Scientist: The target is a DUF1508 domain-containing protein from Flavobacteriaceae: MALFKIFVDKKGLYHFLLKSDSKHIVFISVGFSTKTNCLKHIQTVKRNSVNDQAYSRLKSNYGNPYFKFRKIRTDETIGISELFLNRSVMERKIQEIKQSAVHAHIDKLTYTI

The starting nanobody, numbered sequentially along its chain, is: EVQLVESGGGVVQPGGSLRLSCAASGFTISLIRLYWYRQAAGIERELIASISSDGETEYVDSVKGRFTISRDNSENTMYLQMNSLRAEDTGLYYCTAHPGFAILLGLGDGDDYWGQGTLVTVSS

This is the structural model for those sequences.
Amino acid sequence: MALFKIFVDKKGLYHFLLKSDSKHIVFISVGFSTKTNCLKHIQTVKRNSVNDQAYSRLKSNYGNPYFKFRKIRTDETIGISELFLNRSVMERKIQEIKQSAVHAHIDKLTYTI
Amino acid sequence: EVQLVESGGGVVQPGGSLRLSCAASGFTISLIRLYWYRQAAGIERELIASISSDGETEYVDSVKGRFTISRDNSENTMYLQMNSLRAEDTGLYYCTAHPGFAILLGLGDGDDYWGQGTLVTVSS
């Protein structure tokens, strides 16, 4: 089952991460000053996860693909994915998110890293 | 300080084996995907293998079946077991974490989570 978790970084900002059905982290959000705003952005990801326009496909300095998840209307980045071995692997992971994130459980406990 | 330190490189004959280690300090690897890159003389670093936080692995075709990536979160260390080594495997081997994850997790402020690398030489 796909899962959102919340954690606080060393600067005191709230982030969420998405674990896929394989239980590894597929993307991590930017930091939010409040847990309430962090939770609101989880709902934004759930609502928009089926929309391909939310995924901005990019490449690292060594040509490895990754994506950003963005607010479609504002182009604001919500989070970034892990680096993928190649584009085919990245696109399979995006399809997995599209199929699972809408119904993902939200673990509202706050973890410290 | 956040550091990734590679070790285990050496000189080996074709067909031989080596085990590389990537020891992390200053952060825990338990939440993030880790990556092995290699760099042969005169070419850019290439990603050859990665392992997720829960142990899911990916390999490029040229090493699949010969190399095995693994991790030990209790030792805060990633490994690369290299078997059936070939001359074309010669190069510097580096481990890294995705720099965007490190910044977002508050572990550091830059893209410089590369170690110095460990040299693997496969020669007859």

Colleague: Every structure and binding outcome here is computed rather than measured.

Scientist: The first round is G106K, at a binder CDR3 glycine with no lasting target contact. Is it likely to hurt the interaction?

Colleague: Yes, predicted binding is weaker, so the starting design remains the incumbent. The new lysine lies against target K11, and the two positive charges probably repel.

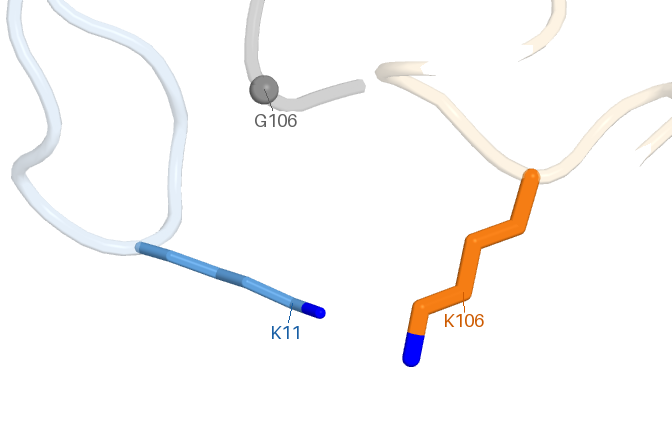
G106K near target K11, with the old binder overlaid on the new pose, the old side chain gray, the new one orange and target residues blue. The close-ups each come from a single predicted structure, whose polar contacts are dashed; some don't hold up in repeat predictions, and the text doesn't count them.

Scientist: Binder L31 in CDR1 rests on target I113, and binder F101 in CDR3 on target I28. Would you expect L31I/F101Q to destabilise the complex?

Colleague: No, it is predicted to be more stable, and this becomes the incumbent. I31 touches target F7 as well as I113. Q101 meets target I28 and S81 and hydrogen-bonds to the I80 backbone. A branched hydrophobic group and a slimmer, polar one may each fit better, but this round cannot separate them.

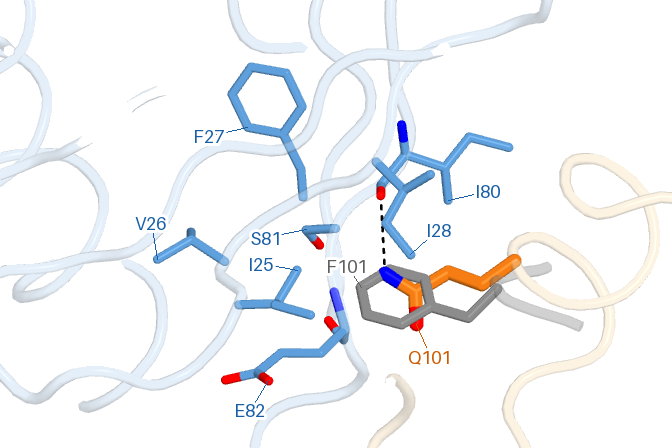
F101Q with target I25 to I28 and I80 to E82.

Scientist: Binder I31 now sits against target F7 and I113. Does I31G give better affinity than the incumbent has?

Colleague: No, predicted affinity is poorer, so isoleucine stays. Glycine only grazes target I28 and I113, probably leaving this hydrophobic patch poorly covered.

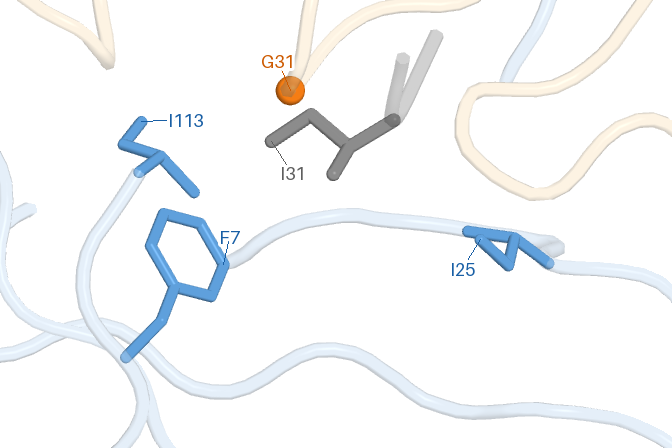
I31G with target F7, I25 and I113.

Scientist: Binder R33 in CDR1 forms a salt bridge with target E82. Is R33L likely to hurt the interaction?

Colleague: Yes, predicted binding is far weaker, and arginine stays. Leucine touches target I25 and E82 but cannot pair with the acid's charge, which probably explains the loss. The hydrogen bond from binder E56 to target H24 also goes.

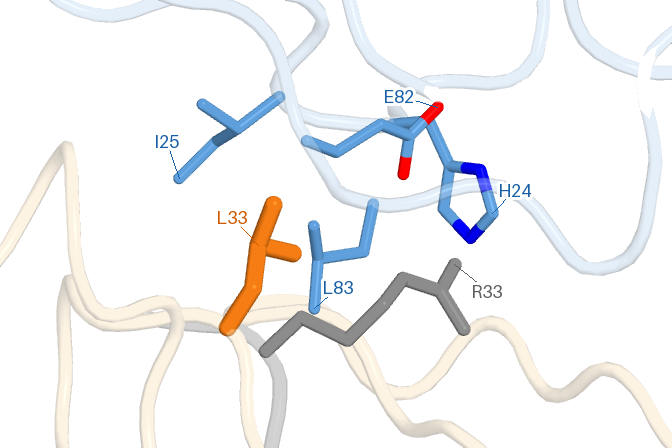
R33L with target H24, I25, E82 and L83.

Scientist: Binder Y35 in CDR1 lies against target L83 and hydrogen-bonds to its backbone, while binder S53 in CDR2 brushes target I25. Would Y35D/S53L destabilise the complex?

Colleague: Yes, it is predicted to be much less stable, and neither replacement is kept. No reliable pose emerges, so the new contacts are unknown and neither change can be singled out.

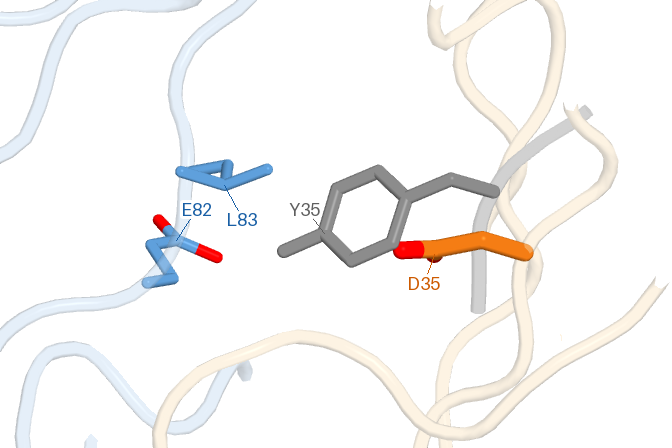
Y35D with target E82 and L83.

Scientist: Binder L104 in CDR3 contacts target V30 and I80, and its backbone hydrogen-bonds to target H15. Does L104F improve affinity?

Colleague: No, predicted affinity is about equal, so leucine stays. The ring spreads over target H15, I28, S29 and V30, while binder L105 loses target F7. The gains and losses may cancel.

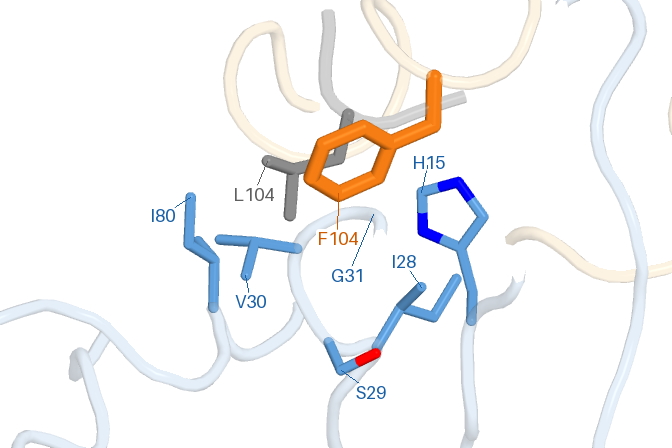
L104F with target H15, I28 to G31 and I80.

Scientist: Is Y35H, replacing the binder tyrosine that bonds to the backbone of target L83, likely to hurt?

Colleague: Yes, predicted binding drops sharply, and tyrosine stays. Histidine still touches target L83 but makes no backbone hydrogen bond, probably because it is too short. Some contacts with target K19, N64 and L85 disappear too.

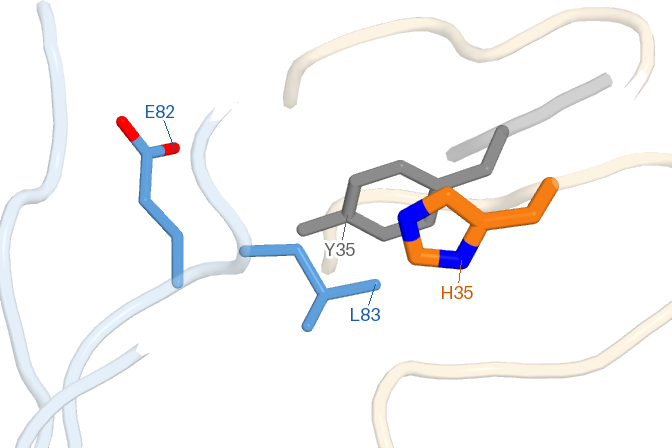
Y35H with target E82 and L83.

Scientist: Binder E58 in CDR2 skims target L85 and V89, and binder D112 in CDR3 hydrogen-bonds to target N61. Would you expect E58D/D112S to destabilise the complex?

Colleague: No, modelled stability is about the same, and the incumbent stands. D58 settles against target L85, while S112 has no persistent contact. Either both effects are minor or they offset each other.

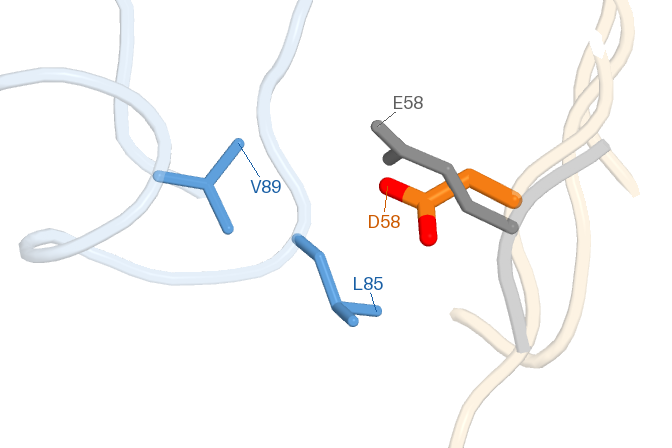
E58D with target L85 and V89.

Scientist: D112L changes only the binder aspartate that bonds to target N61. Does it give better affinity?

Colleague: No, predicted affinity is about level, so aspartate stays. Leucine finds no regular partner on the target, suggesting that the hydrogen bond contributes little.

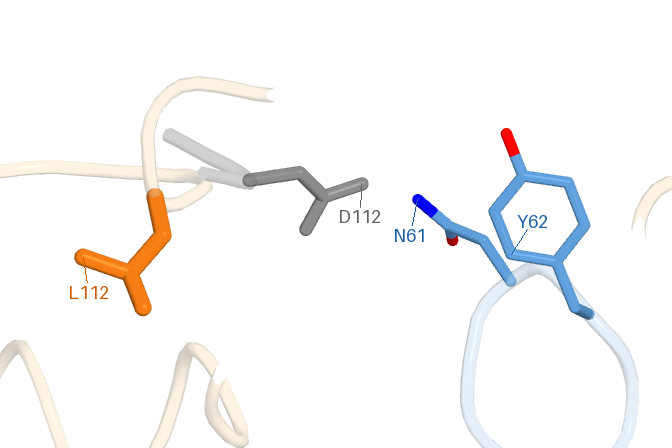
D112L with target N61 and Y62.

Scientist: Binder Q101 touches target I28 and S81 and bonds to the I80 backbone. Is Q101I likely to hurt the interaction?

Colleague: No, predicted binding is much the same, and glutamine stays. Isoleucine makes no lasting contact, but binder P99 picks up target Y66 and L83 as binder H98 loses them, and binder R45 hydrogen-bonds to target Y62. That rearrangement may compensate.

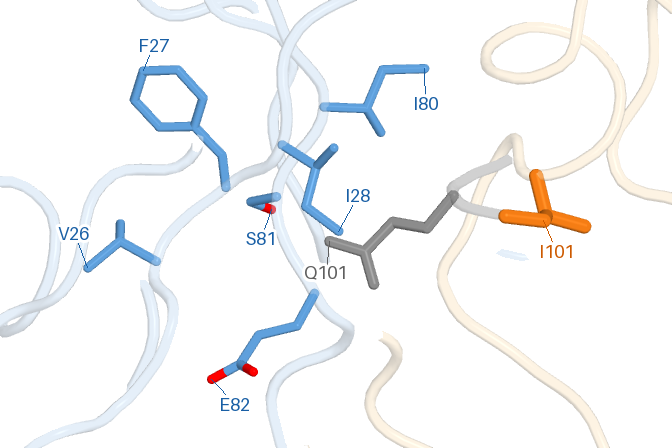
Q101I with target V26 to I28 and I80 to E82.

Scientist: Binder I32 in CDR1 makes only glancing contact with target I28. Would I32L destabilise the complex?

Colleague: No, predicted stability rises, making this the incumbent. Leucine also just brushes target I28, and binder D54 loses a salt bridge to target K19, so the contacts do not explain the gain.

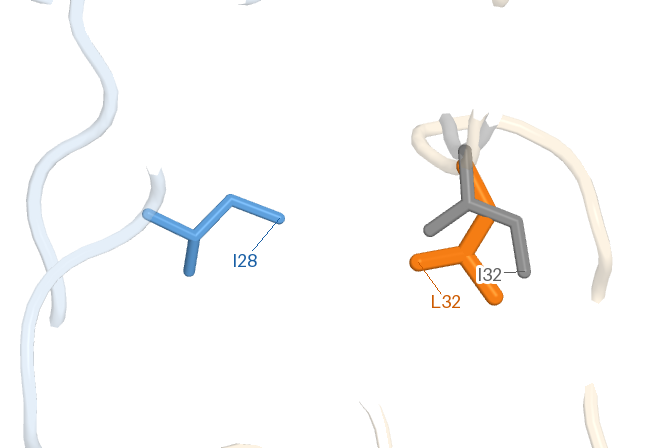
I32L with target I28.

Scientist: In this incumbent, binder Y35 keeps its bond to the target L83 backbone, and binder D112 only grazes target N61 and Y62. Does Y35H/D112Y improve affinity?

Colleague: No, predicted affinity is far poorer, and both are dropped. H35 touches target L83 without the hydrogen bond, Y112 has no persistent contact, and binder L47 loses target N64 and L85. Histidine is the likelier cause, given its earlier effect alone.

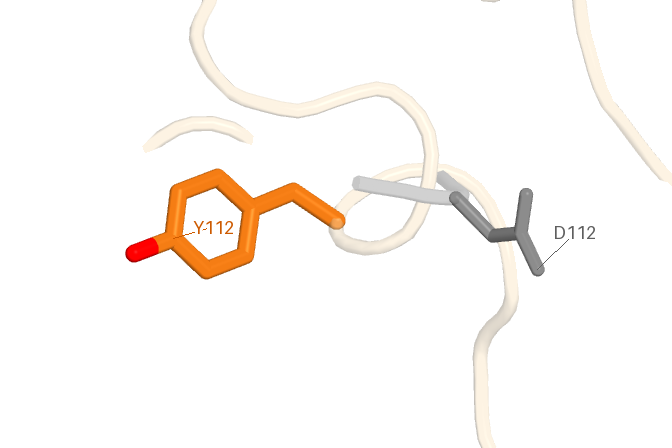
D112Y, with the old binder overlaid on the new pose and no target residue near enough to draw.

Scientist: Y35L puts a purely hydrophobic side chain where the binder's tyrosine both touches and hydrogen-bonds to target L83. Is that likely to hurt?

Colleague: Yes, predicted binding is far weaker, so tyrosine stays. Leucine still meets target L83, and binder R33 now bonds to that backbone. Hydrophobic contact apparently cannot stand in for tyrosine's ring and hydroxyl, even with that help.

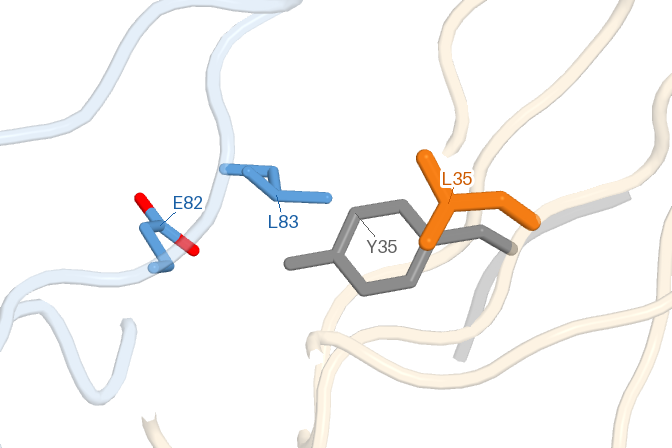
Y35L with target E82 and L83.

Scientist: Binder H98 in CDR3 sits among target Y66, I80, E82 and L83 and hydrogen-bonds to the S81 backbone. Would H98F destabilise the complex?

Colleague: No, computed stability is about unchanged, and histidine stays. Phenylalanine loses the bond but keeps target Y66, E82 and L83, so a ring may be enough here. New polar contacts elsewhere, with target K19 and Y62, could also compensate.

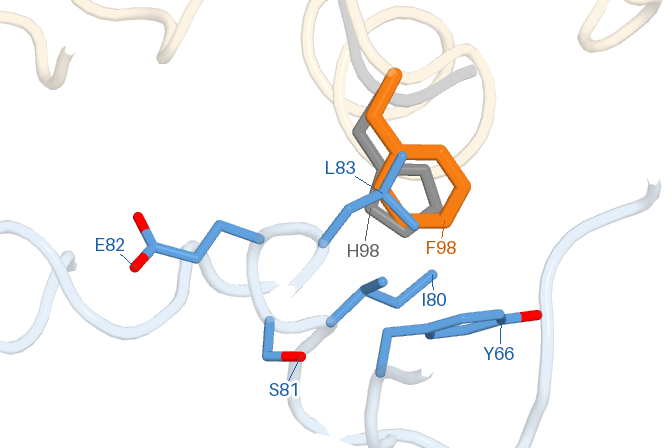
H98F with target Y66 and I80 to L83.

Scientist: Binder A102 in CDR3 has no consistent contact with the target. Does A102L give better affinity than the incumbent has?

Colleague: Yes, predicted affinity is better, and the replacement is carried forward. Leucine has no consistent contact either. Binder I31 gains target I28 and binder W114 bonds to target Y62, while other contacts with target K10 and I28 lapse. The effect may be indirect, through loop shape, but the contacts do not settle it.

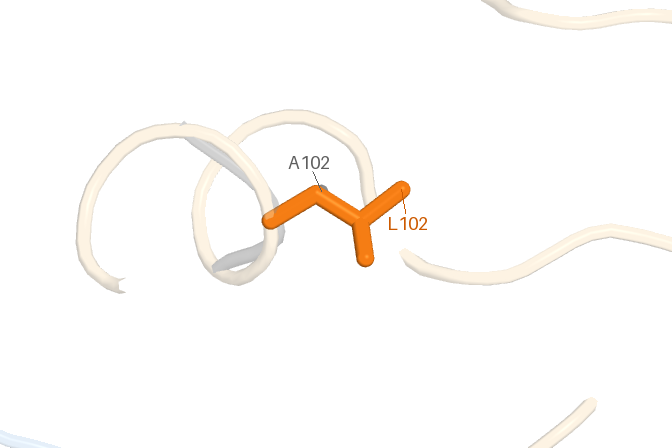
A102L, with no target residue near enough to draw.

Scientist: Y35Q swaps the binder tyrosine bonded to target L83 for an amide. Is it likely to hurt the interaction?

Colleague: Yes, the predicted loss is large, and tyrosine stays. Glutamine touches target L83 but misses the backbone hydrogen bond. A polar group seems insufficient without tyrosine's reach and rigid ring.

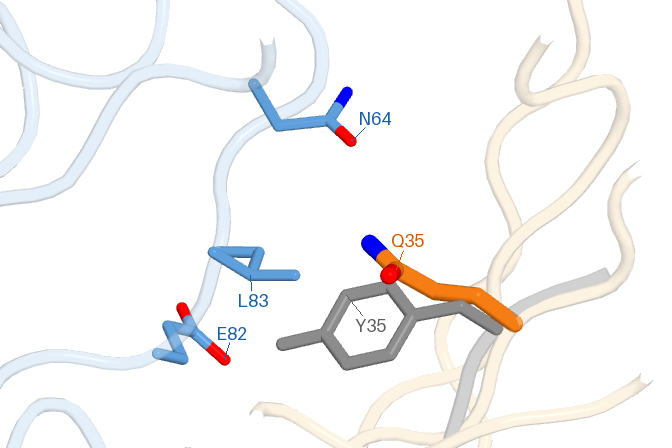
Y35Q with target N64, E82 and L83.

Scientist: Binder Q101 now rests on target I80 and S81 and hydrogen-bonds to both backbones. Would you expect Q101F to destabilise the complex?

Colleague: Yes, predicted stability falls steeply, so glutamine stays. The ring meets target I28 and I113, and the binder shifts: its I31 loses target F7 and I28, and its T28 loses target I113. Since isoleucine is tolerated without hydrogen bonds, the likelier problem is a bulky ring intruding on the patch that CDR1 occupies.

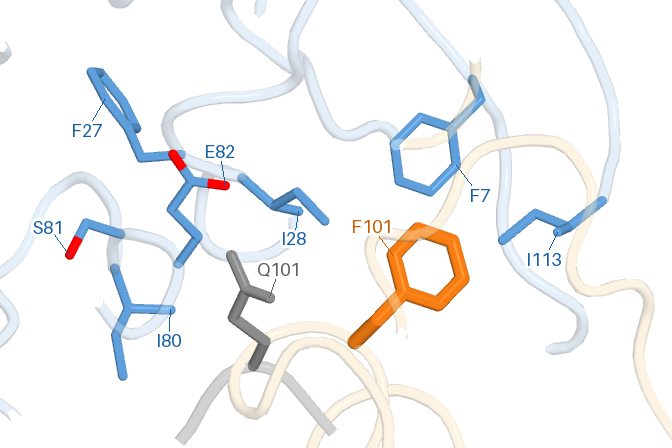
Q101F with target F7, F27, I28, I80 to E82 and I113.

Scientist: Which design is best overall?

Colleague: The one carrying L31I/I32L/F101Q/A102L, which has a confidently modelled interface and is predicted to bind far better than the start: EVQLVESGGGVVQPGGSLRLSCAASGFTISILRLYWYRQAAGIERELIASISSDGETEYVDSVKGRFTISRDNSENTMYLQMNSLRAEDTGLYYCTAHPGQLILLGLGDGDDYWGQGTLVTVSS

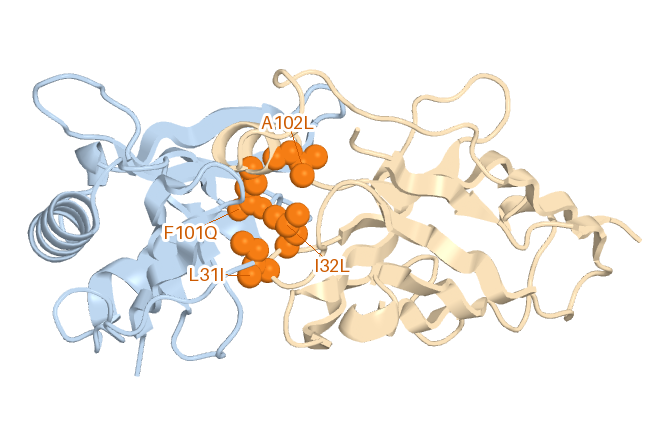
The final complex, with the target pale blue, the binder pale orange and the L31I/I32L/F101Q/A102L side chains as orange spheres.

Scientist: What does this target want from a binder?

Colleague: The predictions favor a binder anchored on target I80 to L83, with arginine at binder position 33 to pair with target E82 and tyrosine at 35 to reach the target L83 backbone. They favor isoleucine at binder 31, covering target F7, I25, I28 and I113, and glutamine at binder 101, though isoleucine does about as well there. Leucines at binder 32 and 102 help for unclear reasons. Binder 98 accepts histidine or phenylalanine, 104 accepts leucine or phenylalanine, and 112 seems to matter little.

On the binder, the predictions argue against glycine at 31, leucine at 33, shorter substitutes for tyrosine at 35, phenylalanine at 101, and a positive charge at 106 beside target K11.